Side-chain substitutions in a minibinder against a bacterial Dabb family protein

The starting design was a 64-residue helical minibinder that laid its second and third helices against a mostly helical patch of a bacterial Dabb family protein. All structures and binding outcomes here were computed, not measured.

Target sequence: MVKHIVMFKLAEKNQENLSQAMAALNSLRGNIETLKSLELGTDFLSSERSYDIVLSALFEDREGLKIYASHKNHLPVVEKMRSLCSSSIVVDYETE

Starting design: MSEFLRRFFDDFLRDNGVTELSDEQRALILAAAADLVEDEPDASDDEIRELFEMGVRYYLGGGF

Modelled complex:
Amino acid sequence: MVKHIVMFKLAEKNQENLSQAMAALNSLRGNIETLKSLELGTDFLSSERSYDIVLSALFEDREGLKIYASHKNHLPVVEKMRSLCSSSIVVDYETE
Amino acid sequence: MSEFLRRFFDDFLRDNGVTELSDEQRALILAAAADLVEDEPDASDDEIRELFEMGVRYYLGGGF
Repeated sequence: MVKHIVMFKLAEKNQENLSQAMAALNSLRGNIETLKSLELGTDFLSSERSYDIVLSALFEDREGLKIYASHKNHLPVVEKMRSLCSSSIVVDYETE
Repeated sequence: MSEFLRRFFDDFLRDNGVTELSDEQRALILAAAADLVEDEPDASDDEIRELFEMGVRYYLGGGF
């Protein structure tokens, strides 16, 4: 399995922007065949080091991740998140 | 894969001076465009071009 973890920081943290970001990320569900599972979370600690949103996506293999990356239903979500966020960081790793 | 889409993407890349995509990245963007046209046969040239732009920005702009 392959795990894709992304943490997002909103450029302007408010309810409207958070809701738009979560709606965009939730639109990935059921629209990309290689996406086996998707978990989203919002940060509750709000420390100096905290980001605002976490995405955890699961794929069968690295090929599944590549298909997801440029998928016609994923690319608009990337563009929306770039418009809402000042930063994002990613880790991709293999798991059982 | 449509020969039209391949030529359209090649012309798009040349017209925008994009030279940095790998063959694999190019093939992945073309596959996404083919899926768009299959799902939406009435997709306009502008809609296809927008998908090309998003795909290029994803790979060259450090997508998530």

On binder helix 2, E24 and D39 formed salt bridges with target K66 and K72, respectively. Helix 3 ran along the target from A69 to R82, and the binder's terminal F64 reached target strand residues V6 and F8. Each variant was made from the current lead, initially this design.

1. The substitutions were L to Q at position 51 and F to W at position 64. L51 had rested against target K72, and F64 against target V6 and F8. According to the prediction, this variant bound worse than the current lead. It had no reliable pose, so a penalty for added polarity or bulk was only a guess.

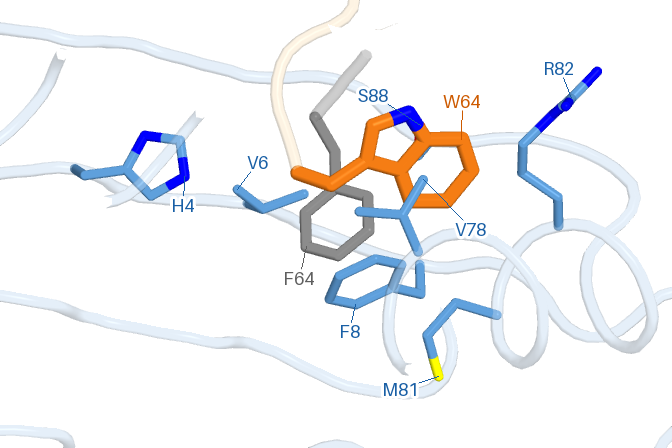
F to W at position 64 near target V6, F8 and V78, with the old side chain gray, the new one orange and target residues blue. These views use one predicted model apiece and draw its polar contacts as dashes; the discussion ignores those that don't recur across predictions.

2. Next came V to L at position 56, which had no steady target contact, and F to S at position 64, which had touched target V6 and F8. Predicted affinity, with the current lead as reference, decreased sharply. The pose was uncertain, but serine would offer little to that hydrophobic surface.

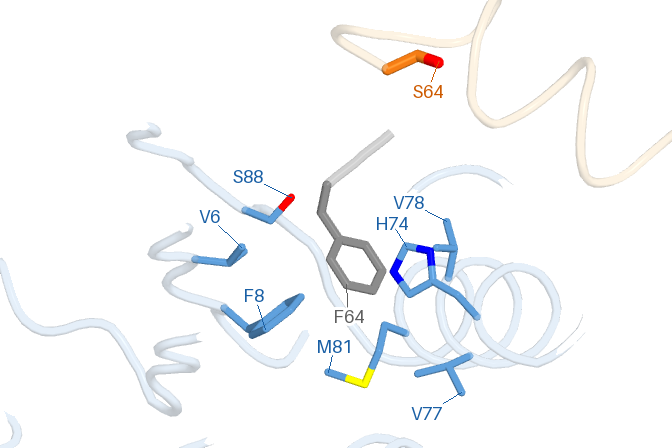
F to S at position 64, laid onto the earlier design's pose, near target V6 and F8.

3. This variant combined E to R at position 53 and G to E at position 61, both in helix 3. E53 had lacked a steady partner, while G61 had made a backbone hydrogen bond to target R82. Modelled affinity rose greatly, making this the current lead. R53 formed a salt bridge with target E79, E61 only grazed target R82, and binder G62 gained a backbone bond to R82 as binder R57 lost one. Better charge matching or a steadier helix without glycine could have been responsible.

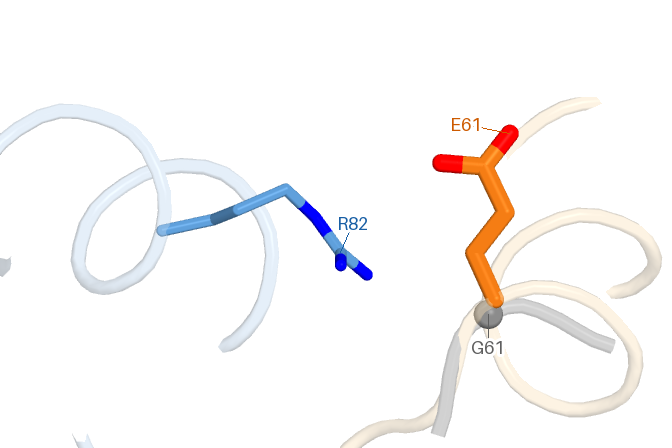
G to E at position 61 beside target R82.

4. R to L at position 53 was paired with G to L at position 55. R53 had bridged to target E79, and G55 had brushed target L75. The variant was predicted to bind far worse than the current lead. No dependable pose emerged; losing the charge pair and crowding the helix face were both plausible causes.

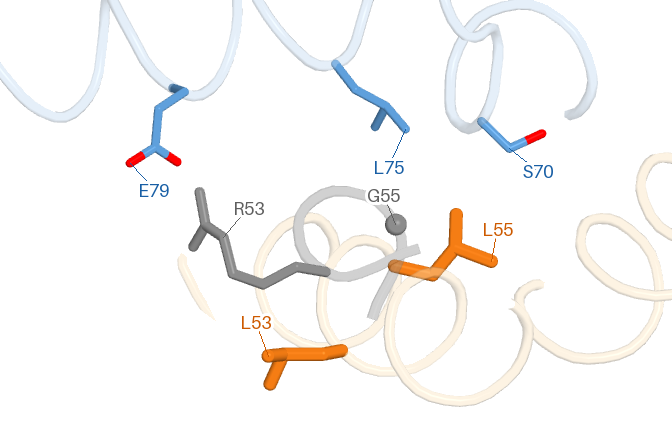
G to L at position 55 and R to L at position 53, with target S70, L75 and E79.

5. D to A at position 35 accompanied M to I at position 54. D35 had touched target K72, and M54 had spanned target L75, P76 and E79. Against the current lead, computed affinity decreased steeply. A35 still touched K72, but I54 missed P76, although binder L51 and F64 gained contacts. Branched isoleucine may have lacked methionine's reach, and alanine removed a negative charge beside a lysine.

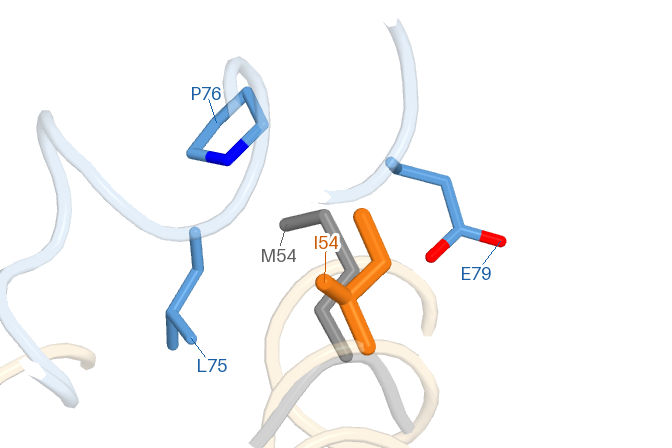
M to I at position 54 with target L75, P76 and E79.

6. Here the substitutions were D to Q at position 39 and F to E at position 64. D39 had paired with target K72; F64 by now lay against target V6, F8, V78 and M81, with a backbone hydrogen bond to H74. Expected affinity fell far below the current lead's. The pose was unresolved, but placing a carboxylate among hydrophobic residues was probably costly.

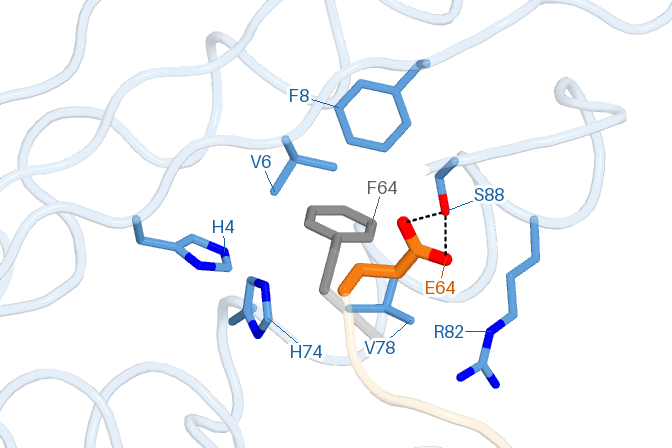
F to E at position 64 near target V6, F8 and V78.

7. Y to N at position 59 came with F to I at position 64. Y59 had touched and hydrogen-bonded to target S70, while F64 had occupied the hydrophobic patch. According to the prediction, binding was worse than for the current lead. N59 kept only the hydrogen bond, and I64 met target F8, M81, R82 and S88 but missed V6 and V78. Either aromatic ring may have supplied useful packing.

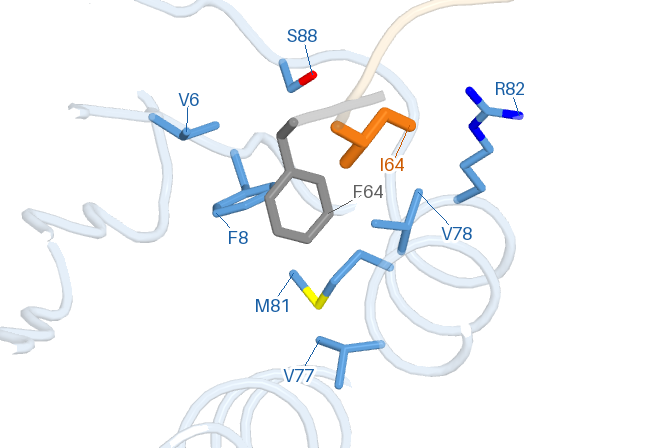
F to I at position 64 near target F8, M81, R82 and S88.

8. This variant carried L to F at position 51 and Y to F at position 59, which had contacted target K72 and S70, respectively. Predicted affinity decreased from that of the current lead. F51 added target L75, F59 touched S70 without a hydrogen bond, and binder R53 lost its bridge to target E79. The extra packing apparently did not repay the lost polar interactions.

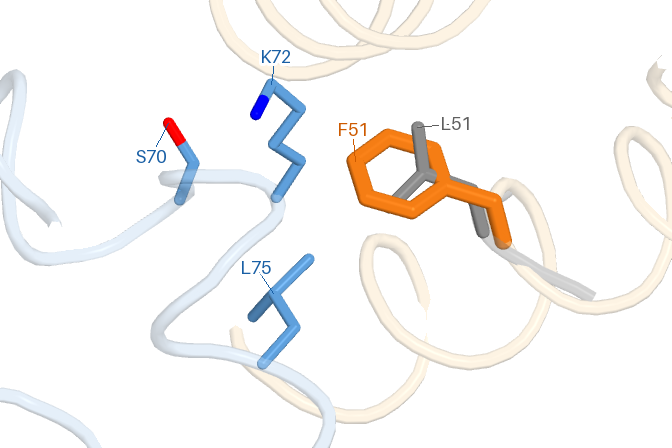
L to F at position 51 with target S70, K72 and L75.

9. L to H at position 51 joined M to K at position 54. L51 had leaned on target K72, and M54 on target L75, P76 and E79. Relative to the current lead, modelled affinity fell sharply. H51 retained K72, but K54 lost P76 and formed no salt bridge with E79. Binder D35 also left K72, and Y59 lost its hydrogen bond. Polar side chains seemed poorly suited to these packing positions.

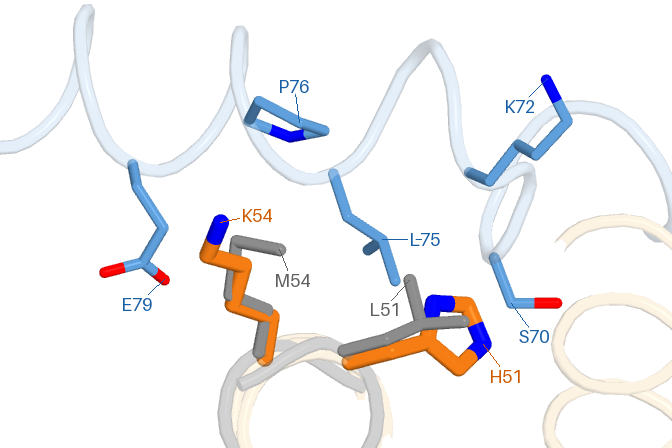
M to K at position 54 and L to H at position 51, with target K72, L75, P76 and E79.

10. D to E at position 35 was combined with E to D at position 61. D35 had sat against target K72, and E61 had skimmed target R82. The prediction had this variant binding far worse than the current lead. Both charges were preserved, and with no trustworthy pose, contacts could not explain the result.

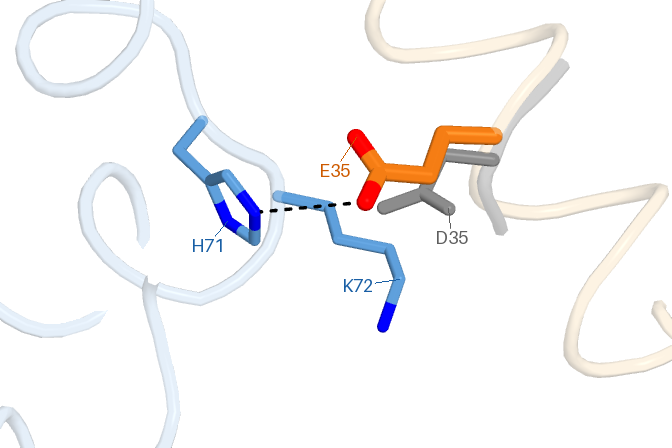
D to E at position 35 beside target H71 and K72.

11. D to E at position 35, beside target K72, was tried with Y to E at position 58, whose ring had covered target A69, L75 and V78. With the current lead as reference, computed affinity decreased greatly. The placement was uncertain. Glutamate probably suited that nonpolar surface badly, though E35, shared with the previous variant, was also suspect.

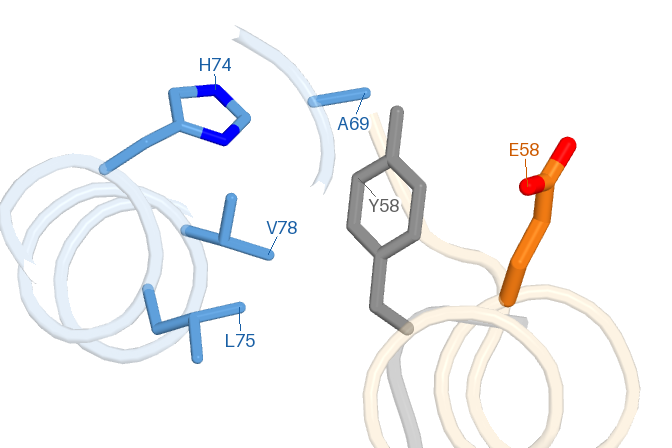
Y to E at position 58 with target A69, H74, L75 and V78.

12. Helix 2 received A to S at position 32 and D to T at position 39. A32 had lightly touched target S70 and K72, and D39 had formed a salt bridge with K72. Predicted affinity rose, and this variant became the current lead. S32 hydrogen-bonded to the backbone of target S70 and K72. T39 scarcely reached K72, but binder D35 took over the bridge. The serine hydroxyl plausibly anchored the helix while the lysine stayed paired.

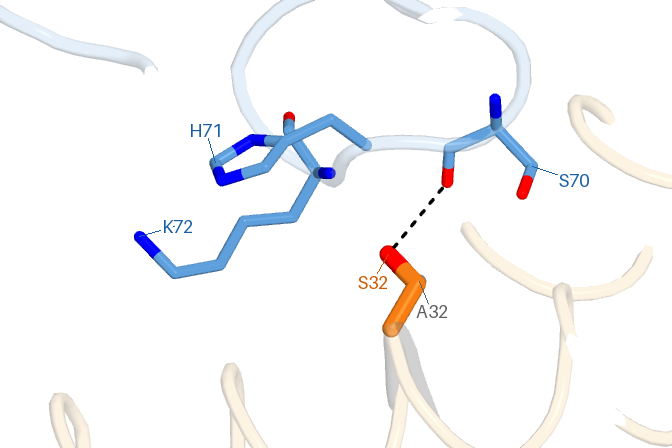
A to S at position 32 with target S70, H71 and K72.

13. T to D at position 39 came with Y to L at position 59. T39 had grazed target K72, and Y59 had bonded to target S70. The variant was predicted to bind worse than the current lead. D39 regained the K72 bridge as binder D35 lost it, while L59 made no steady contact. Since the bridge merely moved, losing S70 seemed the likelier cause.

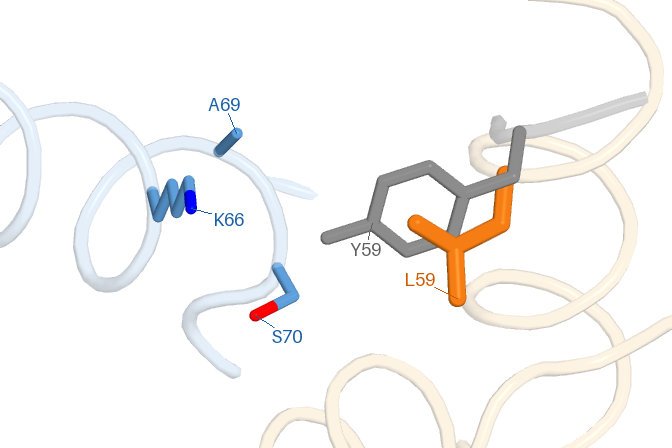
Y to L at position 59 with target K66, A69 and S70.

14. The substitutions were E to Y at position 24 and G to T at position 63. E24 had paired with target K66 while lying near the like-charged target E63; the binder's loop residue G63 had brushed target V78. Modelled affinity decreased steeply against the current lead. No pose was reliable, but a lost salt bridge or a less flexible tail might have contributed.

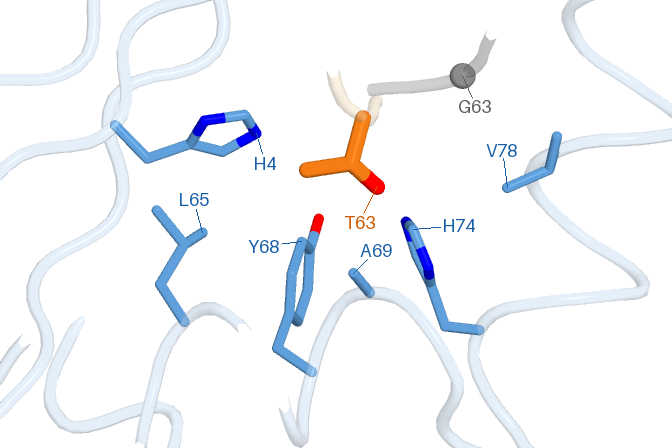
G to T at position 63 near target Y68, H74 and V78.

15. I to L at position 29 was paired with M to Y at position 54. I29 had just reached target S70, and M54 had covered target L75, P76 and E79. Expected affinity fell far below that of the current lead. Without a settled pose, the cause remained unclear.

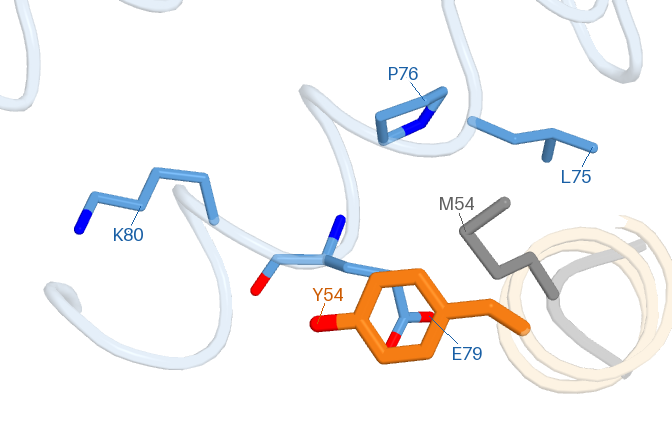
M to Y at position 54, laid onto the earlier design's pose, with target L75, P76 and E79.

16. M to Y at position 54, on that same surface, accompanied F to W at position 64. In this lead, F64 had nestled among target V6, F8, L25, H74, V77, V78 and M81. According to the prediction, the variant bound far worse than the current lead. Y54 kept methionine's partners, but W64 retained only F8 and V78, shifting toward target R82, C85, S87 and S88. Binder Y59 also lost its hydrogen bond. Tryptophan may have been too large for the pocket, though Y54 could have shared the blame.

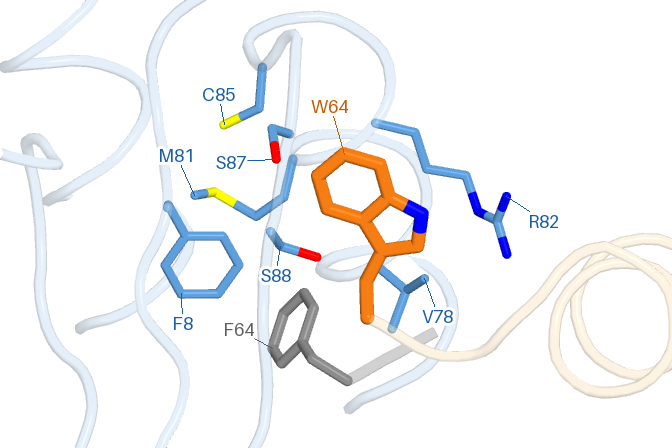
F to W at position 64 near target F8, V78, R82 and C85.

17. Y to Q at position 59 was combined with F to I at position 64. Y59 had engaged target S70, and F64 had filled the hydrophobic pocket. Relative to the current lead, computed affinity fell sharply. Q59 kept the hydrogen bond without the packing, and I64 touched only target F8 and M81. As in variant 7, reduced packing was the likely reason.

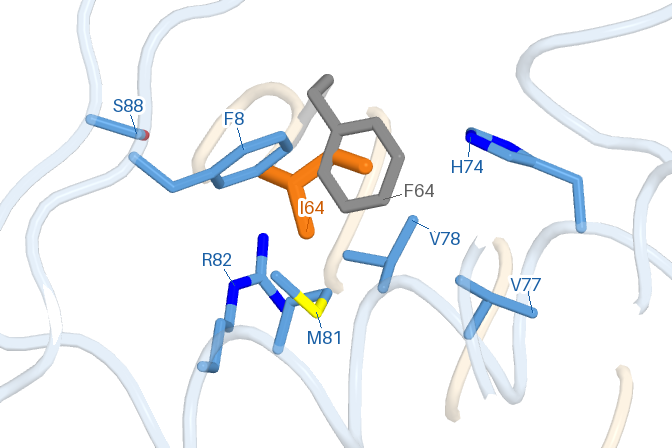
F to I at position 64 near target F8, V78 and M81.

The best design overall was variant 12, which carried S32, T39, R53 and E61. Its interface was modelled with confidence, and it was predicted to bind far better than the start.

Final design: MSEFLRRFFDDFLRDNGVTELSDEQRALILASAADLVETEPDASDDEIRELFRMGVRYYLEGGF

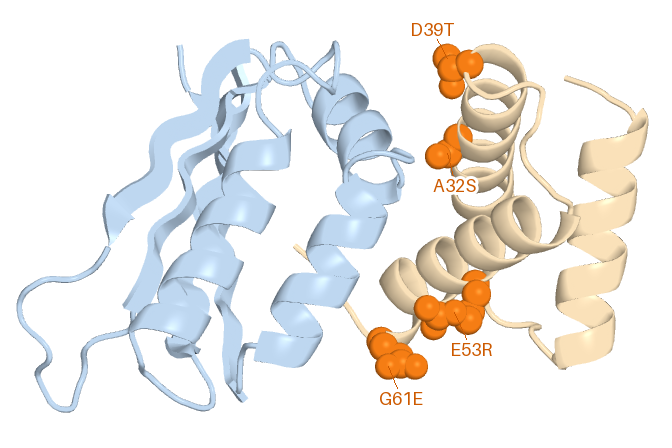
The final complex, with the target pale blue, the binder pale orange and side chains that differ from the start as orange spheres.

For this target, the predictions favored a closely fitted hydrophobic center, although substitutions always came in pairs, so preferences at single positions are inferences. That center used phenylalanine at binder position 64 for the pocket around target V6, F8 and M81, flexible methionine at 54 across target L75 and P76, tyrosine at 58 over target A69 and V78, and leucine at 51 against target K72.

Around it, they favored matched polar groups: serine at binder position 32 for the target backbone, tyrosine at 59 to both pack and bond with target S70, glutamate at 24 and aspartate at 35 for target K66 and K72, and arginines at 53 and 57 for target E79. A salt bridge from position 39 appeared dispensable when D35 supplied one. The changes to avoid, on these predictions, were polar or charged residues in the hydrophobic center, different shapes at 54 or 64, a longer acid at 35, and added bulk at binder glycines 55 and 63.